# Reading a helical binder against a HicB family antitoxin

The target is a type II toxin-antitoxin system HicB family antitoxin from Bacteria, and the chain shown may be only one domain of it. HicB antitoxins are known for neutralizing their partner HicA toxins. Every structure and effect below is computed from modelled interfaces; nothing has been measured in an experiment.

Target sequence: MSSLHLTADLGFKNEKYHVGLSLVEFEEDNVTIIYSPALDLSGYGYTQSEAKQSFWEALHEFFRYTNNKKTLDKVLKELGWDIKGSKKKPKFNPPKDSDLVSINPLYNEIVNNKSYKVSREDVEFAY

Starting design, a 63-residue minibinder: QRFSREELLELLREEIKRVPPPPRRNFERFFSRFDLNDSGSREDILRLLRFIRRMSDRFRRRR

A model of the two together, with the target as the first chain:
């Protein structure tokens, strides 16, 4: 089992949260793409290492911007996440992969039409 | 040189078009969720422009 611990260090004094997310890796026109269906977010490069670095940078910018604008909960809900608990101690539940295939056309296209690899990643973020 | 917020938004849109087609559609959706036209500060947009240029620069050097 191979797992990456991905951390968006935002410099904020917020609580830390962990979620497990599936990442999908595929190639198109000699570009390696790493995609998170739950965040609808991609990284890309000519190698797996470049694509992973690109994805990490995109992940960092996603959490930085949404936390800075206080919109993370809104954006995650639009992406199909279920957020429970109190406003001071929320629990972030990503959508099930089966639900994502139904509601995300890019993910549907990948699953049905491409050769892909899946990995499971622990994503740490501040909220 | 200092670009206005609106000039930076236009530069960002142009830079997104240079992203390869599969992730380009994804980035277009990604940035639309940020509501940049209405809520993004000049500094936010500049930071995002620098981010996408770094990604694009790595890709362009392989051509």
């Amino acid at each position: 089992m191979s797992s990456l611990h991905l951390t968006a260090d935002l410099g904020f004094k917020n609580e830390k949260y962990h979620v497990g997310l599936s990442l999908v890796e595929f190639e198109e026109d000699n570009v390696t793409i790493i995609y998170s269906p739950a965040l609808d977010l991609s990284g890309y490069g000519y190698t797996q290492s470049e694509a992973k670095q690109s994805f990490w940078e995109a992940l960092h910018e996603f959490f930085r911007y949404t936390n800075n604008k206080k919109t993370l909960d809104k954006v995650l809900k639009e992406l199909g996440w279920d957020i429970k608990g109190s406003k001071k101690k929320p629990k972030f539940n990503p959508p099930k992969d089966s639900d994502l295939v139904s509601i995300n056309p890019l993910y549907n296209e990948i699953v049905n039409n491409k050769s892909y690899k899946v990995s499971r990643e622990d994503v740490e973020f501040a909220y | 040189q200092r670009f206005s917020r609106e000039e930076l938004l236009e530069l960002l849109r142009e830079e997104i078009k240079r992203v390869p087609p599969p992730p380009r559609r994804n980035f277009e959706r990604f940035f639309s969720r940020f509501d940049l036209n209405d809520s993004g500060s000049r500094e936010d947009i500049l930071r995002l422009l620098r981010f996408i240029r770094r990604m694009s620069d790595r890709f362009r050097r392989r051509r």

The starting design sits on the target mainly through its second and third helices. On helix 2, the binder's Asn26, Arg29 and Arg33 gather around the target's Asp40, while Phe30 and Phe34 lie against Leu41, Phe62 and Tyr65. On helix 3, Arg47, Phe51 and Arg58 face the target's acidic Glu57 and Glu61, and Phe59 rests on Val31, Tyr44 and Tyr46. Between the helices, a loop reaches Tyr65 and Lys69. This is the first working design. An edit is carried forward only when its variant replaces the working design.

## 1. Phe34→Lys + Arg47→Asp

Phe34, on helix 2, lies against the target's Phe62, Tyr65 and Thr66. Arg47, on helix 3, pairs with Glu61 but also sits near the like-charged Arg64. What if the first becomes a flexible cation and the second an acid?

Predicted affinity falls sharply, and the starting design remains the working design. Lys34 has no steady target contact, while Asp47 forms a salt bridge with Arg64. The new charge pair probably does not make up for the lost aromatic surface, though the two edits cannot be separated.

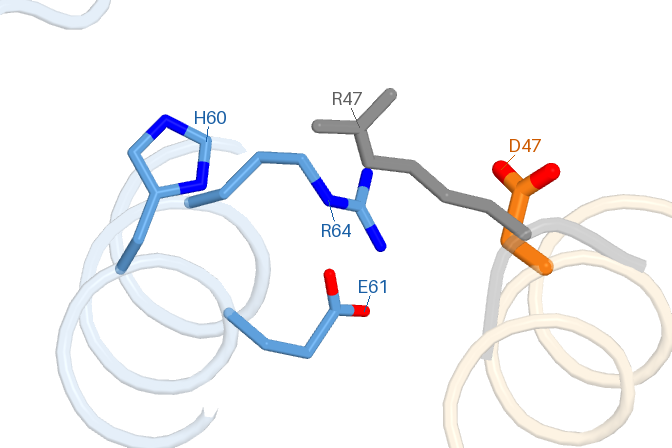
Arg47→Asp beside the target's His60, Glu61 and Arg64, with the old side chain gray, the new one orange and the target's residues blue. In every panel, a dashed line is a polar contact in that particular model; only those that persist from model to model count as bonds in the text.

## 2. Arg29→Leu + Phe34→Trp

Arg29, on helix 2, forms a salt bridge with the target's Asp40; Phe34 covers Phe62, Tyr65 and Thr66. Can a greasy residue replace the first while a larger aromatic replaces the second?

The computed answer is a fall in affinity, so neither edit is kept. Leu29 hardly meets Asp40. Trp34 still covers Phe62 and Tyr65 and adds Glu61, but leaves Thr66. Losing the charge opposite Asp40 is a likely cost, even though the binder's Arg25 now pairs with that acid.

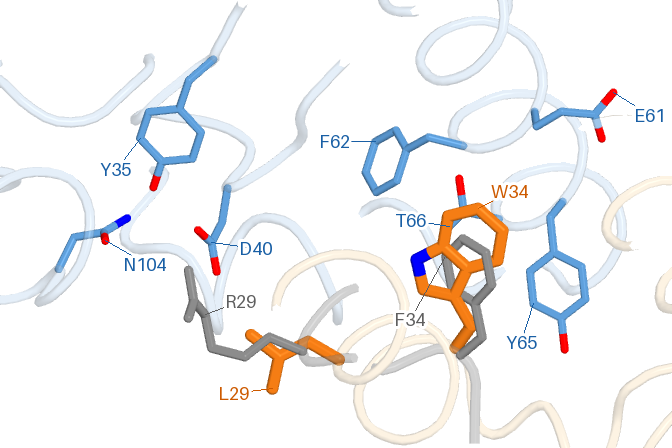
Arg29→Leu and Phe34→Trp near the target's Tyr35, Asp40, Glu61, Phe62, Tyr65, Thr66 and Asn104.

## 3. Phe27→Leu + Arg58→Gln

Phe27, on helix 2, rests on the target's Tyr44. Arg58, on helix 3, forms a salt bridge with Glu57. How does the interface respond to a smaller greasy residue and a neutral polar one?

Predicted affinity falls, leaving the working design unchanged. Leu27 only grazes Tyr44, and Gln58 swings to Glu50 instead of pairing with Glu57. A neutral side chain cannot replace that charge pair, which may explain part of the loss.

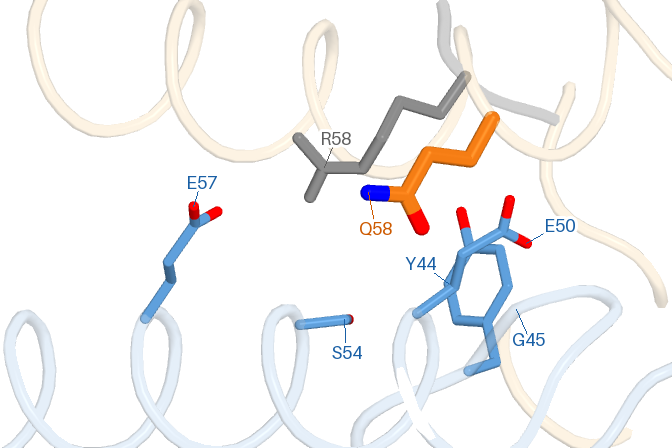
Arg58→Gln near the target's Tyr44, Gly45, Glu50, Ser54 and Glu57.

## 4. Gly40→Tyr + Asp44→Ile

Gly40, in the loop, just brushes the target's Tyr65 and Lys69. Asp44, at the start of helix 3, lies against Tyr65 and pairs with Lys69. What do a bulky aromatic and a greasy residue do here?

Affinity is predicted to drop steeply, and both edits are left behind. The model does not place this variant reliably, so its new contacts cannot be read. Ile44 does remove a negative charge that faced Lys69, a plausible contributor.

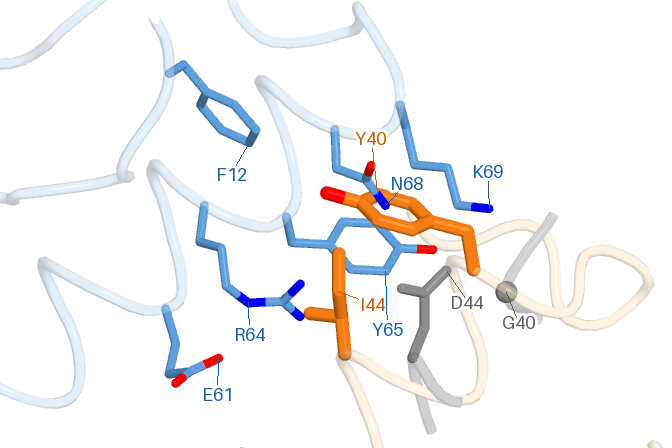
Gly40→Tyr and Asp44→Ile, laid onto the earlier design's pose, near the target's Phe12, Glu61, Arg64, Tyr65, Asn68 and Lys69.

## 5. Phe30→Trp + Ser41→Arg

Phe30, on helix 2, covers the target's Leu41 and Phe62, while Ser41, in the loop, lightly meets Lys69. Is there room for a larger aromatic at one site and a positive charge at the other?

Predicted affinity falls with this pair, and the working design stands. Trp30 keeps both old contacts and gains Ala58. Arg41, however, ends up close to Lys69, where repulsion between like charges may hurt.

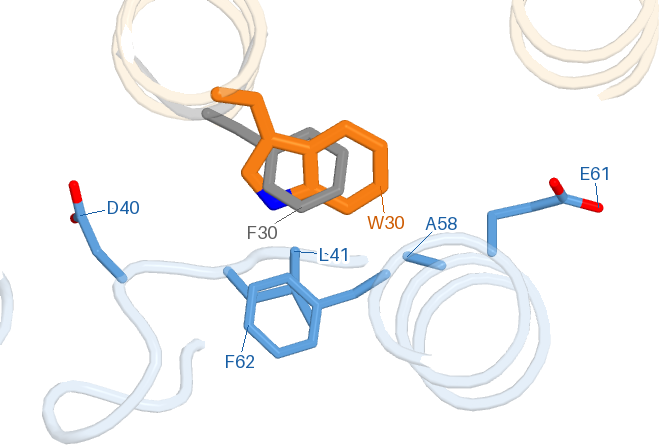
Phe30→Trp near the target's Asp40, Leu41, Ala58, Glu61 and Phe62.

## 6. Arg29→Ser + Leu48→Gln

Arg29 holds the target's Asp40 through a salt bridge, and Leu48, on helix 3, rests on Tyr65. Would two smaller or more polar side chains serve as well?

By the model's estimate, affinity falls heavily; the original residues stay. Ser29 keeps a hydrogen bond to Asp40, and Gln48 trades Tyr65 for a hydrogen bond to Glu61. Polar contact survives at both sites, but the lost positive charge at residue 29 is a probable weakness.

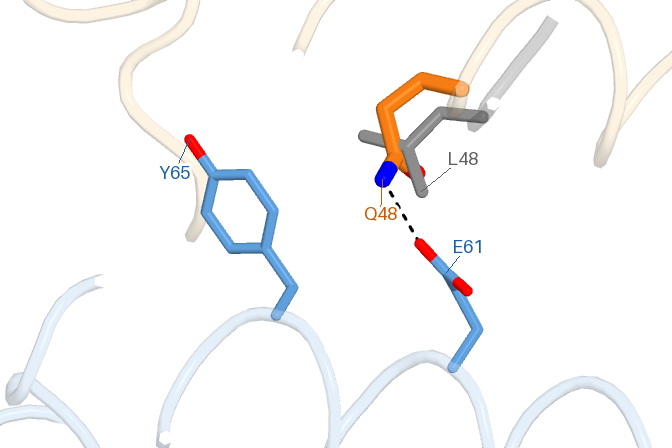
Leu48→Gln near the target's Glu61 and Tyr65.

## 7. Arg47→Gln + Phe59→Leu

Arg47 pairs with the target's Glu61 while crowding Arg64, a like charge. Phe59, late in helix 3, covers Val31, Tyr44 and Tyr46. Can a neutral residue and a smaller greasy one take over?

Predicted affinity falls, so this pair is not adopted. Gln47 hydrogen-bonds to Arg64. Leu59 gives up Val31 but touches Gly45, keeps both tyrosines, and its backbone bonds to Tyr46. Contacts are exchanged as much as lost, and they do not explain the result.

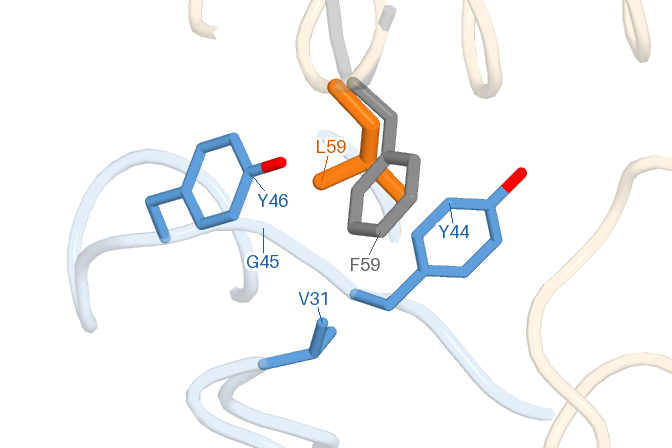
Phe59→Leu near the target's Val31, Tyr44, Gly45 and Tyr46.

## 8. Phe30→Lys + Asp44→Glu

Phe30 lies on the target's Leu41 and Phe62. Asp44 touches Tyr65 and pairs with Lys69. What follows from putting a charge at the first site and a longer acid at the second?

The variant's predicted affinity falls far below that of the working design, which is retained. Neither new side chain has a dependable modelled position. Lys30 would bring a charge to a largely greasy patch, a likely problem, but the effect of Glu44 cannot be judged separately.

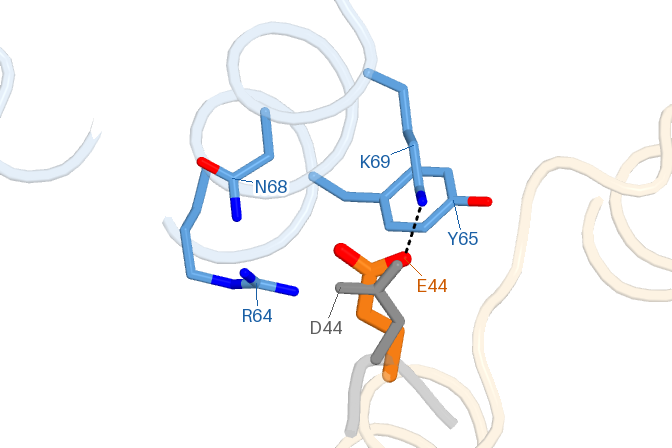
Asp44→Glu near the target's Arg64, Tyr65, Asn68 and Lys69.

## 9. Asn26→Phe + Phe59→Leu

Asn26, on helix 2, touches the target's Tyr35, Ser42 and Leu106 and hydrogen-bonds to Asp40 and Ser42. Phe59 covers Val31, Tyr44 and Tyr46. What if the polar residue becomes aromatic and the aromatic becomes Leu?

Predicted affinity rises, and both edits enter the working design. The binder's Phe26 now lies against the target's own Phe26, Tyr35, Ser42, Leu106 and Ile110. Leu59 keeps Tyr44 and Tyr46 and meets Gly45. The wider greasy contact at residue 26 is a reasonable explanation, though not an isolated one.

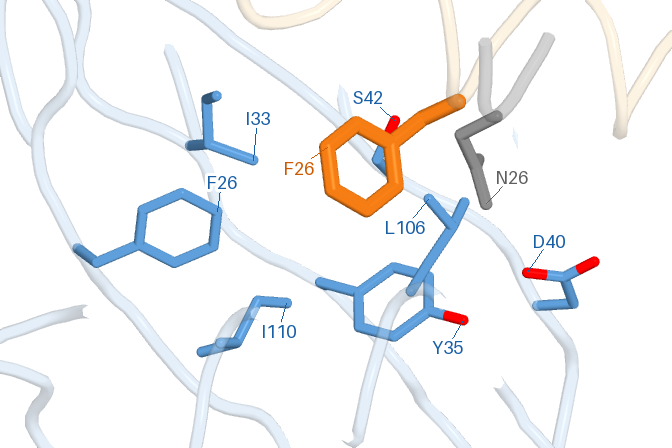
Asn26→Phe near the target's Phe26, Ile33, Tyr35, Asp40, Ser42, Leu106 and Ile110.

## 10. Arg25→Lys + Arg33→Ser

In the new working design, Arg25 pairs with the target's Glu28 and Glu109 and touches Leu106. Arg33, also on helix 2, pairs with Asp40 and lies on Leu79. Does it matter if one cation changes type and the other disappears?

The prediction is a large fall in affinity, and both arginines remain. Lys25 keeps Glu109 and Leu106 but loses Glu28. Ser33 merely skims Val75. Losing Arg33's charge beside Asp40 probably matters, although Lys25 may share the blame.

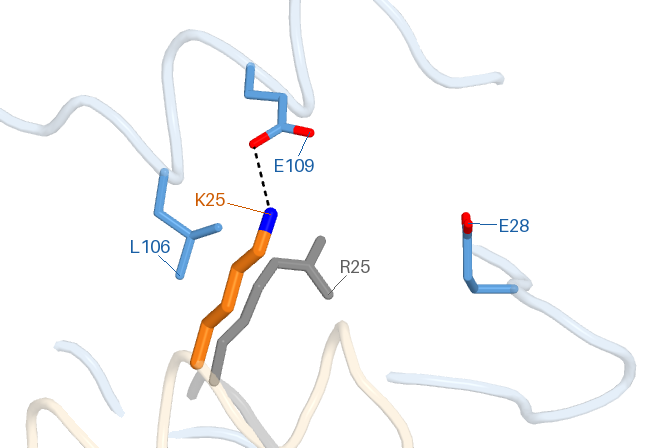
Arg25→Lys near the target's Glu28, Leu106 and Glu109.

## 11. Pro23→Ala + Met55→Leu

Pro23, on helix 2, touches the target's Val31, Ile33 and Tyr44. Met55, on helix 3, rests on Tyr44 and Ser54. How do two conservative greasy replacements fare?

Affinity is predicted to rise again, so Ala23 and Leu55 are carried forward. Ala23 gives up Val31 but keeps Ile33 and Tyr44; Leu55 retains both of its neighbors. Nearby, Pro20 picks up Val31, and Phe30 reaches Ala58. Preserving the greasy character of both sites fits the result, but does not fully account for the gain.

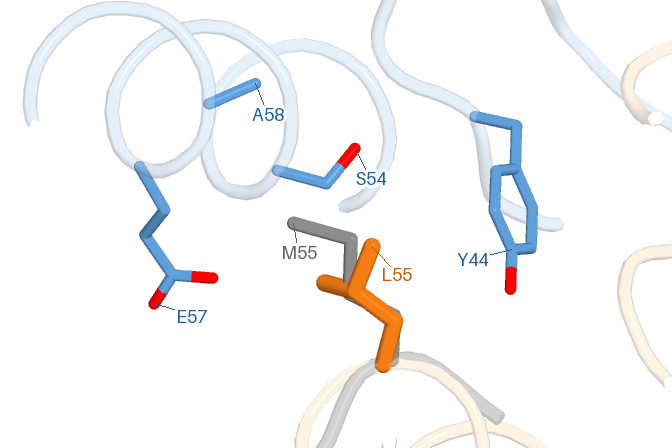
Met55→Leu near the target's Tyr44, Ser54, Glu57 and Ala58.

## 12. Phe30→Met + Arg33→Gly

Phe30 now covers the target's Leu41, Ala58 and Phe62, while Arg33 pairs with Asp40 and touches Leu79. Can a flexible greasy residue and no side chain at all do these jobs?

Predicted affinity falls, and the working design keeps Phe30 and Arg33. Met30 holds only Leu41, and Gly33 has little more than a glancing contact with Val75. The missing charge opposite Asp40 and the reduced greasy contact are both plausible causes, and this variant cannot divide them.

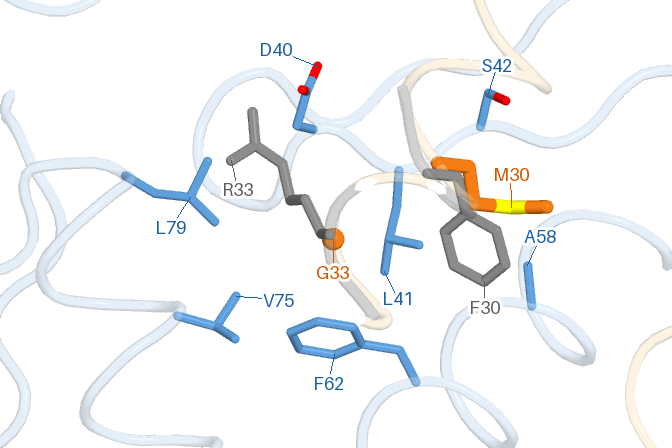
Phe30→Met and Arg33→Gly near the target's Asp40, Leu41, Ser42, Ala58, Phe62, Val75 and Leu79.

## 13. Phe26→Trp + Phe34→Gln

The binder's Phe26 sits among the target's Phe26, Tyr35, Ser42, Leu106 and Ile110. Phe34 covers Phe62 and Tyr65. What happens if the first aromatic grows and the second becomes polar?

A steep drop in affinity is predicted, and neither edit advances. Trp26 keeps every earlier neighbor and adds Ile33. Gln34 loses Phe62, and its backbone hydrogen bond moves from Tyr65 to Lys69. The polar replacement at residue 34 is the likelier weakness, but Trp26 is not cleared.

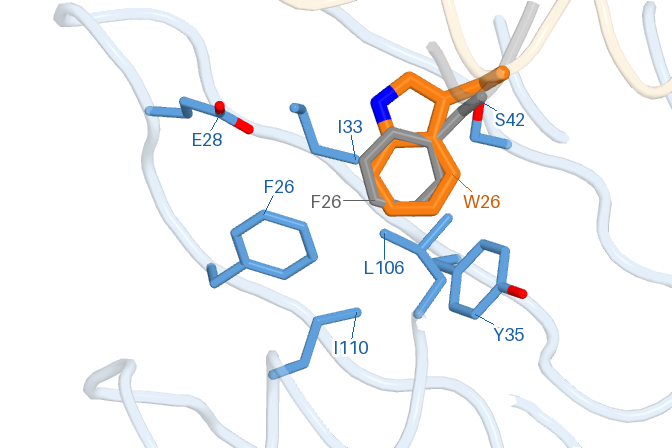
Phe26→Trp near the target's Phe26, Glu28, Ile33, Tyr35, Ser42, Leu106 and Ile110.

## 14. Phe27→Thr + Arg47→Gln

Phe27 now touches the target's Ser42, Gly43 and Tyr44. Arg47 pairs with Glu61 and hydrogen-bonds to His60, but still sits near Arg64. What if both become smaller, neutral and polar?

Predicted affinity rises, and Thr27 and Gln47 join the working design. Thr27 barely reaches Tyr44, while Gln47 rests on Arg64. Relief from like charges at Arg64 may help. That reading is tentative, because Arg47→Gln was also part of a variant that fell.

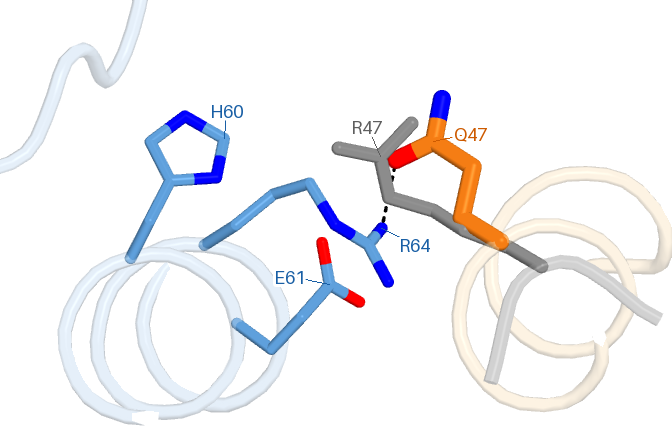
Arg47→Gln near the target's His60, Glu61 and Arg64.

## 15. Arg25→Pro + Ser56→Val

Arg25 touches the target's Leu106 and pairs with Glu109. Ser56, on helix 3, has no steady target contact. Does the interface notice a rigid, uncharged residue at one site and a greasy one at the other?

Predicted affinity is essentially unchanged, and the working design stays as it is. Pro25 loses the salt bridge and scarcely meets Leu106; Val56 comes lightly near Tyr44. Renewed contact between the binder's Val19 and Pro20 and that tyrosine may offset the loss.

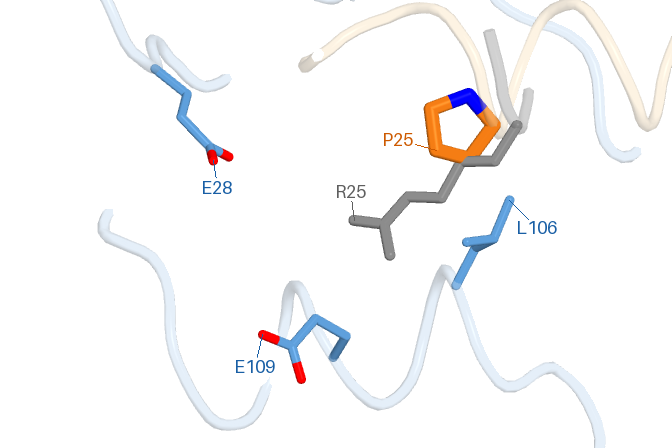
Arg25→Pro near the target's Glu28, Leu106 and Glu109.

## 16. Phe30→Arg + Phe51→Trp

Phe30 covers the target's Leu41 and Phe62. Phe51, on helix 3, lies against Glu57, Ala58 and Glu61. What do a long cation and a larger aromatic change?

Predicted affinity falls, so both phenylalanines stay. Arg30 still reaches Leu41 and Phe62, and Trp51 keeps all three of its neighbors. The contact lists therefore explain little; a charged group may simply suit the greasy patch at residue 30 less well.

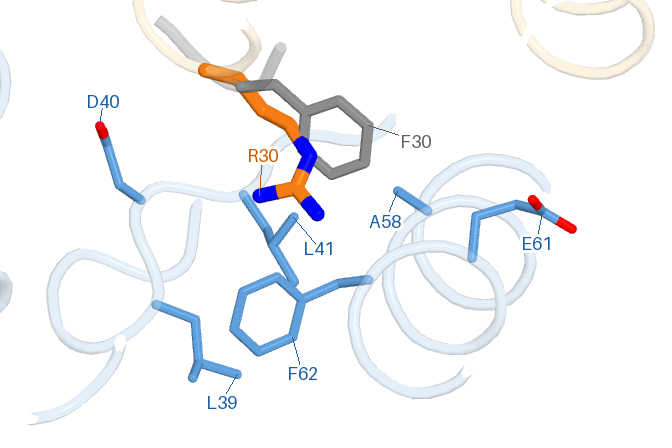
Phe30→Arg near the target's Leu39, Asp40, Leu41, Ala58, Glu61 and Phe62.

## 17. Leu9→Arg + Arg29→His

Leu9, on helix 1, has no steady target contact. Arg29 pairs with the target's Asp40 and touches Leu106. Can His stand in for Arg while a charge is added away from the interface?

The model predicts a severe loss of affinity, and the pair is set aside. Arg9 still meets nothing on the target. His29 keeps Leu106 and hydrogen-bonds to Asp40, but without the salt bridge. Its weaker positive character is a likely handicap; any effect of Arg9 remains unresolved.

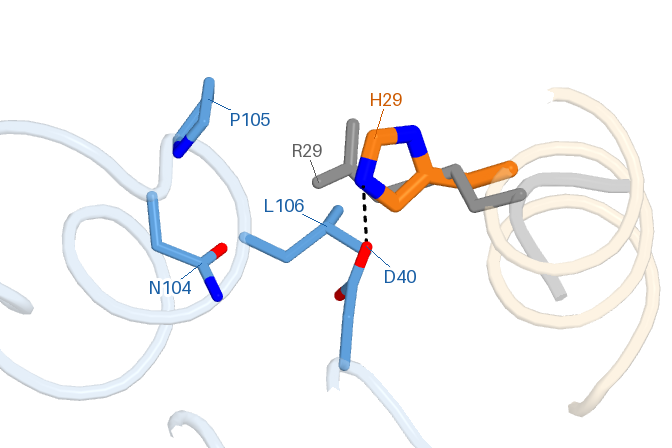
Arg29→His near the target's Asp40, Asn104, Pro105 and Leu106.

## 18. Phe30→Arg + Ser41→Gln

Phe30 again covers the target's Leu41 and Phe62, while Ser41 now has no steady contact. How does Arg30 behave with a different partner edit?

Predicted affinity falls sharply, and the working design holds. The whole pose shifts: Arg30 keeps Leu41 but loses Phe62, and Gln41 finds no target partner. The poor fit between a charged side chain and a greasy patch is again a likely reason, though the shift blurs the comparison.

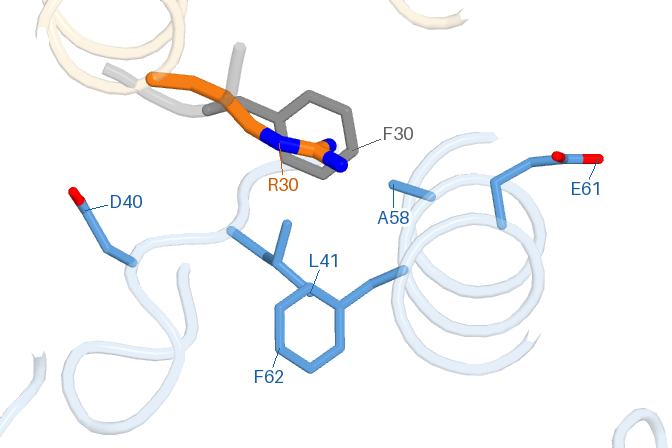
Phe30→Arg near the target's Asp40, Leu41, Ala58, Glu61 and Phe62.

## 19. Arg29→Asp + Asp38→Glu

Arg29 pairs with the target's Asp40 and touches Leu106. Asp38, in the loop, uses its backbone to hydrogen-bond to Lys69. What if the cation becomes an acid and the loop acid grows longer?

Affinity is predicted to fall steeply, and neither edit is kept. Asp29 still touches Leu106 but now sits near Asp40, while Glu38 loses its steady contact. Repulsion between the two acids at residue 29 is the most direct explanation, with some doubt left by the loop edit.

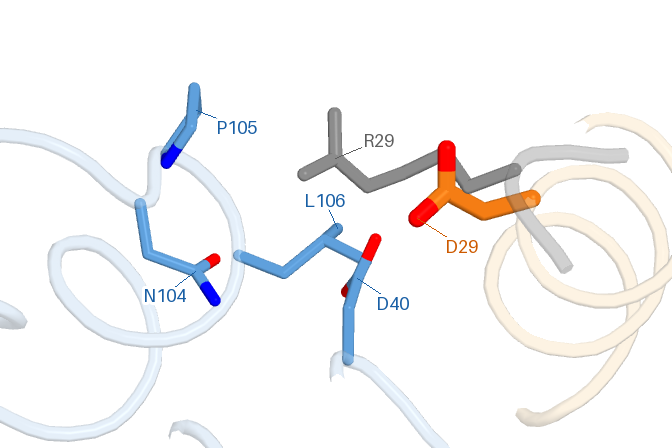
Arg29→Asp near the target's Asp40, Asn104, Pro105 and Leu106.

## The final design

The overall best is the working design that gained Thr27 and Gln47. Relative to the start, it carries Pro23→Ala + Asn26→Phe + Phe27→Thr + Arg47→Gln + Met55→Leu + Phe59→Leu. Its predicted affinity is far higher than that of the starting design, and its modelled interface is confident.

Final design: QRFSREELLELLREEIKRVPPPARRFTERFFSRFDLNDSGSREDILQLLRFIRRLSDRLRRRR

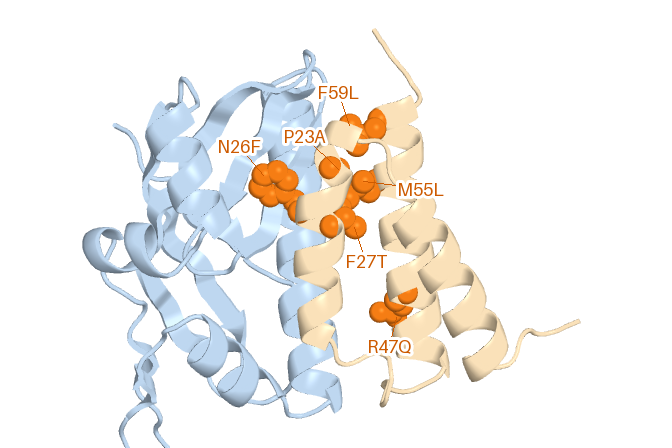
The whole final complex, with the target pale blue, the binder pale orange and the side chains that differ from the start shown as orange spheres.

## What this target wants from a binder

The predictions favor a helix 2 that combines aromatic surface with positive charge. Phe26 suits the target's pocket of Phe26, Tyr35, Leu106 and Ile110. Phe30 belongs on Leu41 and Phe62, and Phe34 on Phe62 and Tyr65. Every replacement tried at residues 30 and 34 accompanied a fall, including larger Trp, but always alongside another edit.

Around the target's Asp40, Arg29 and Arg33 are the favored pair. Neutral or acidic substitutes at these positions never came out ahead, so keep the positive charge and avoid placing an acid there. Arg25 is less clear: a variant with Lys fell, while one with Pro held steady.

On helix 3, the predictions favor greasy Leu48, Leu55 and Leu59, with Phe51 against Ala58 and its acidic neighbors. Arg58 is best kept as a partner for Glu57, and Asp44 as one for the basic Arg64. Gln47 seems to suit the mixed charges near Arg64, but its benefit depends on context or companion edits. Thr27 shows that a smaller contact can still belong to a better design.

Avoid charge in the Leu41 and Phe62 patch, and extra positive charge near Lys69. Because the edits came in pairs, these are leads to test one at a time, not settled rules.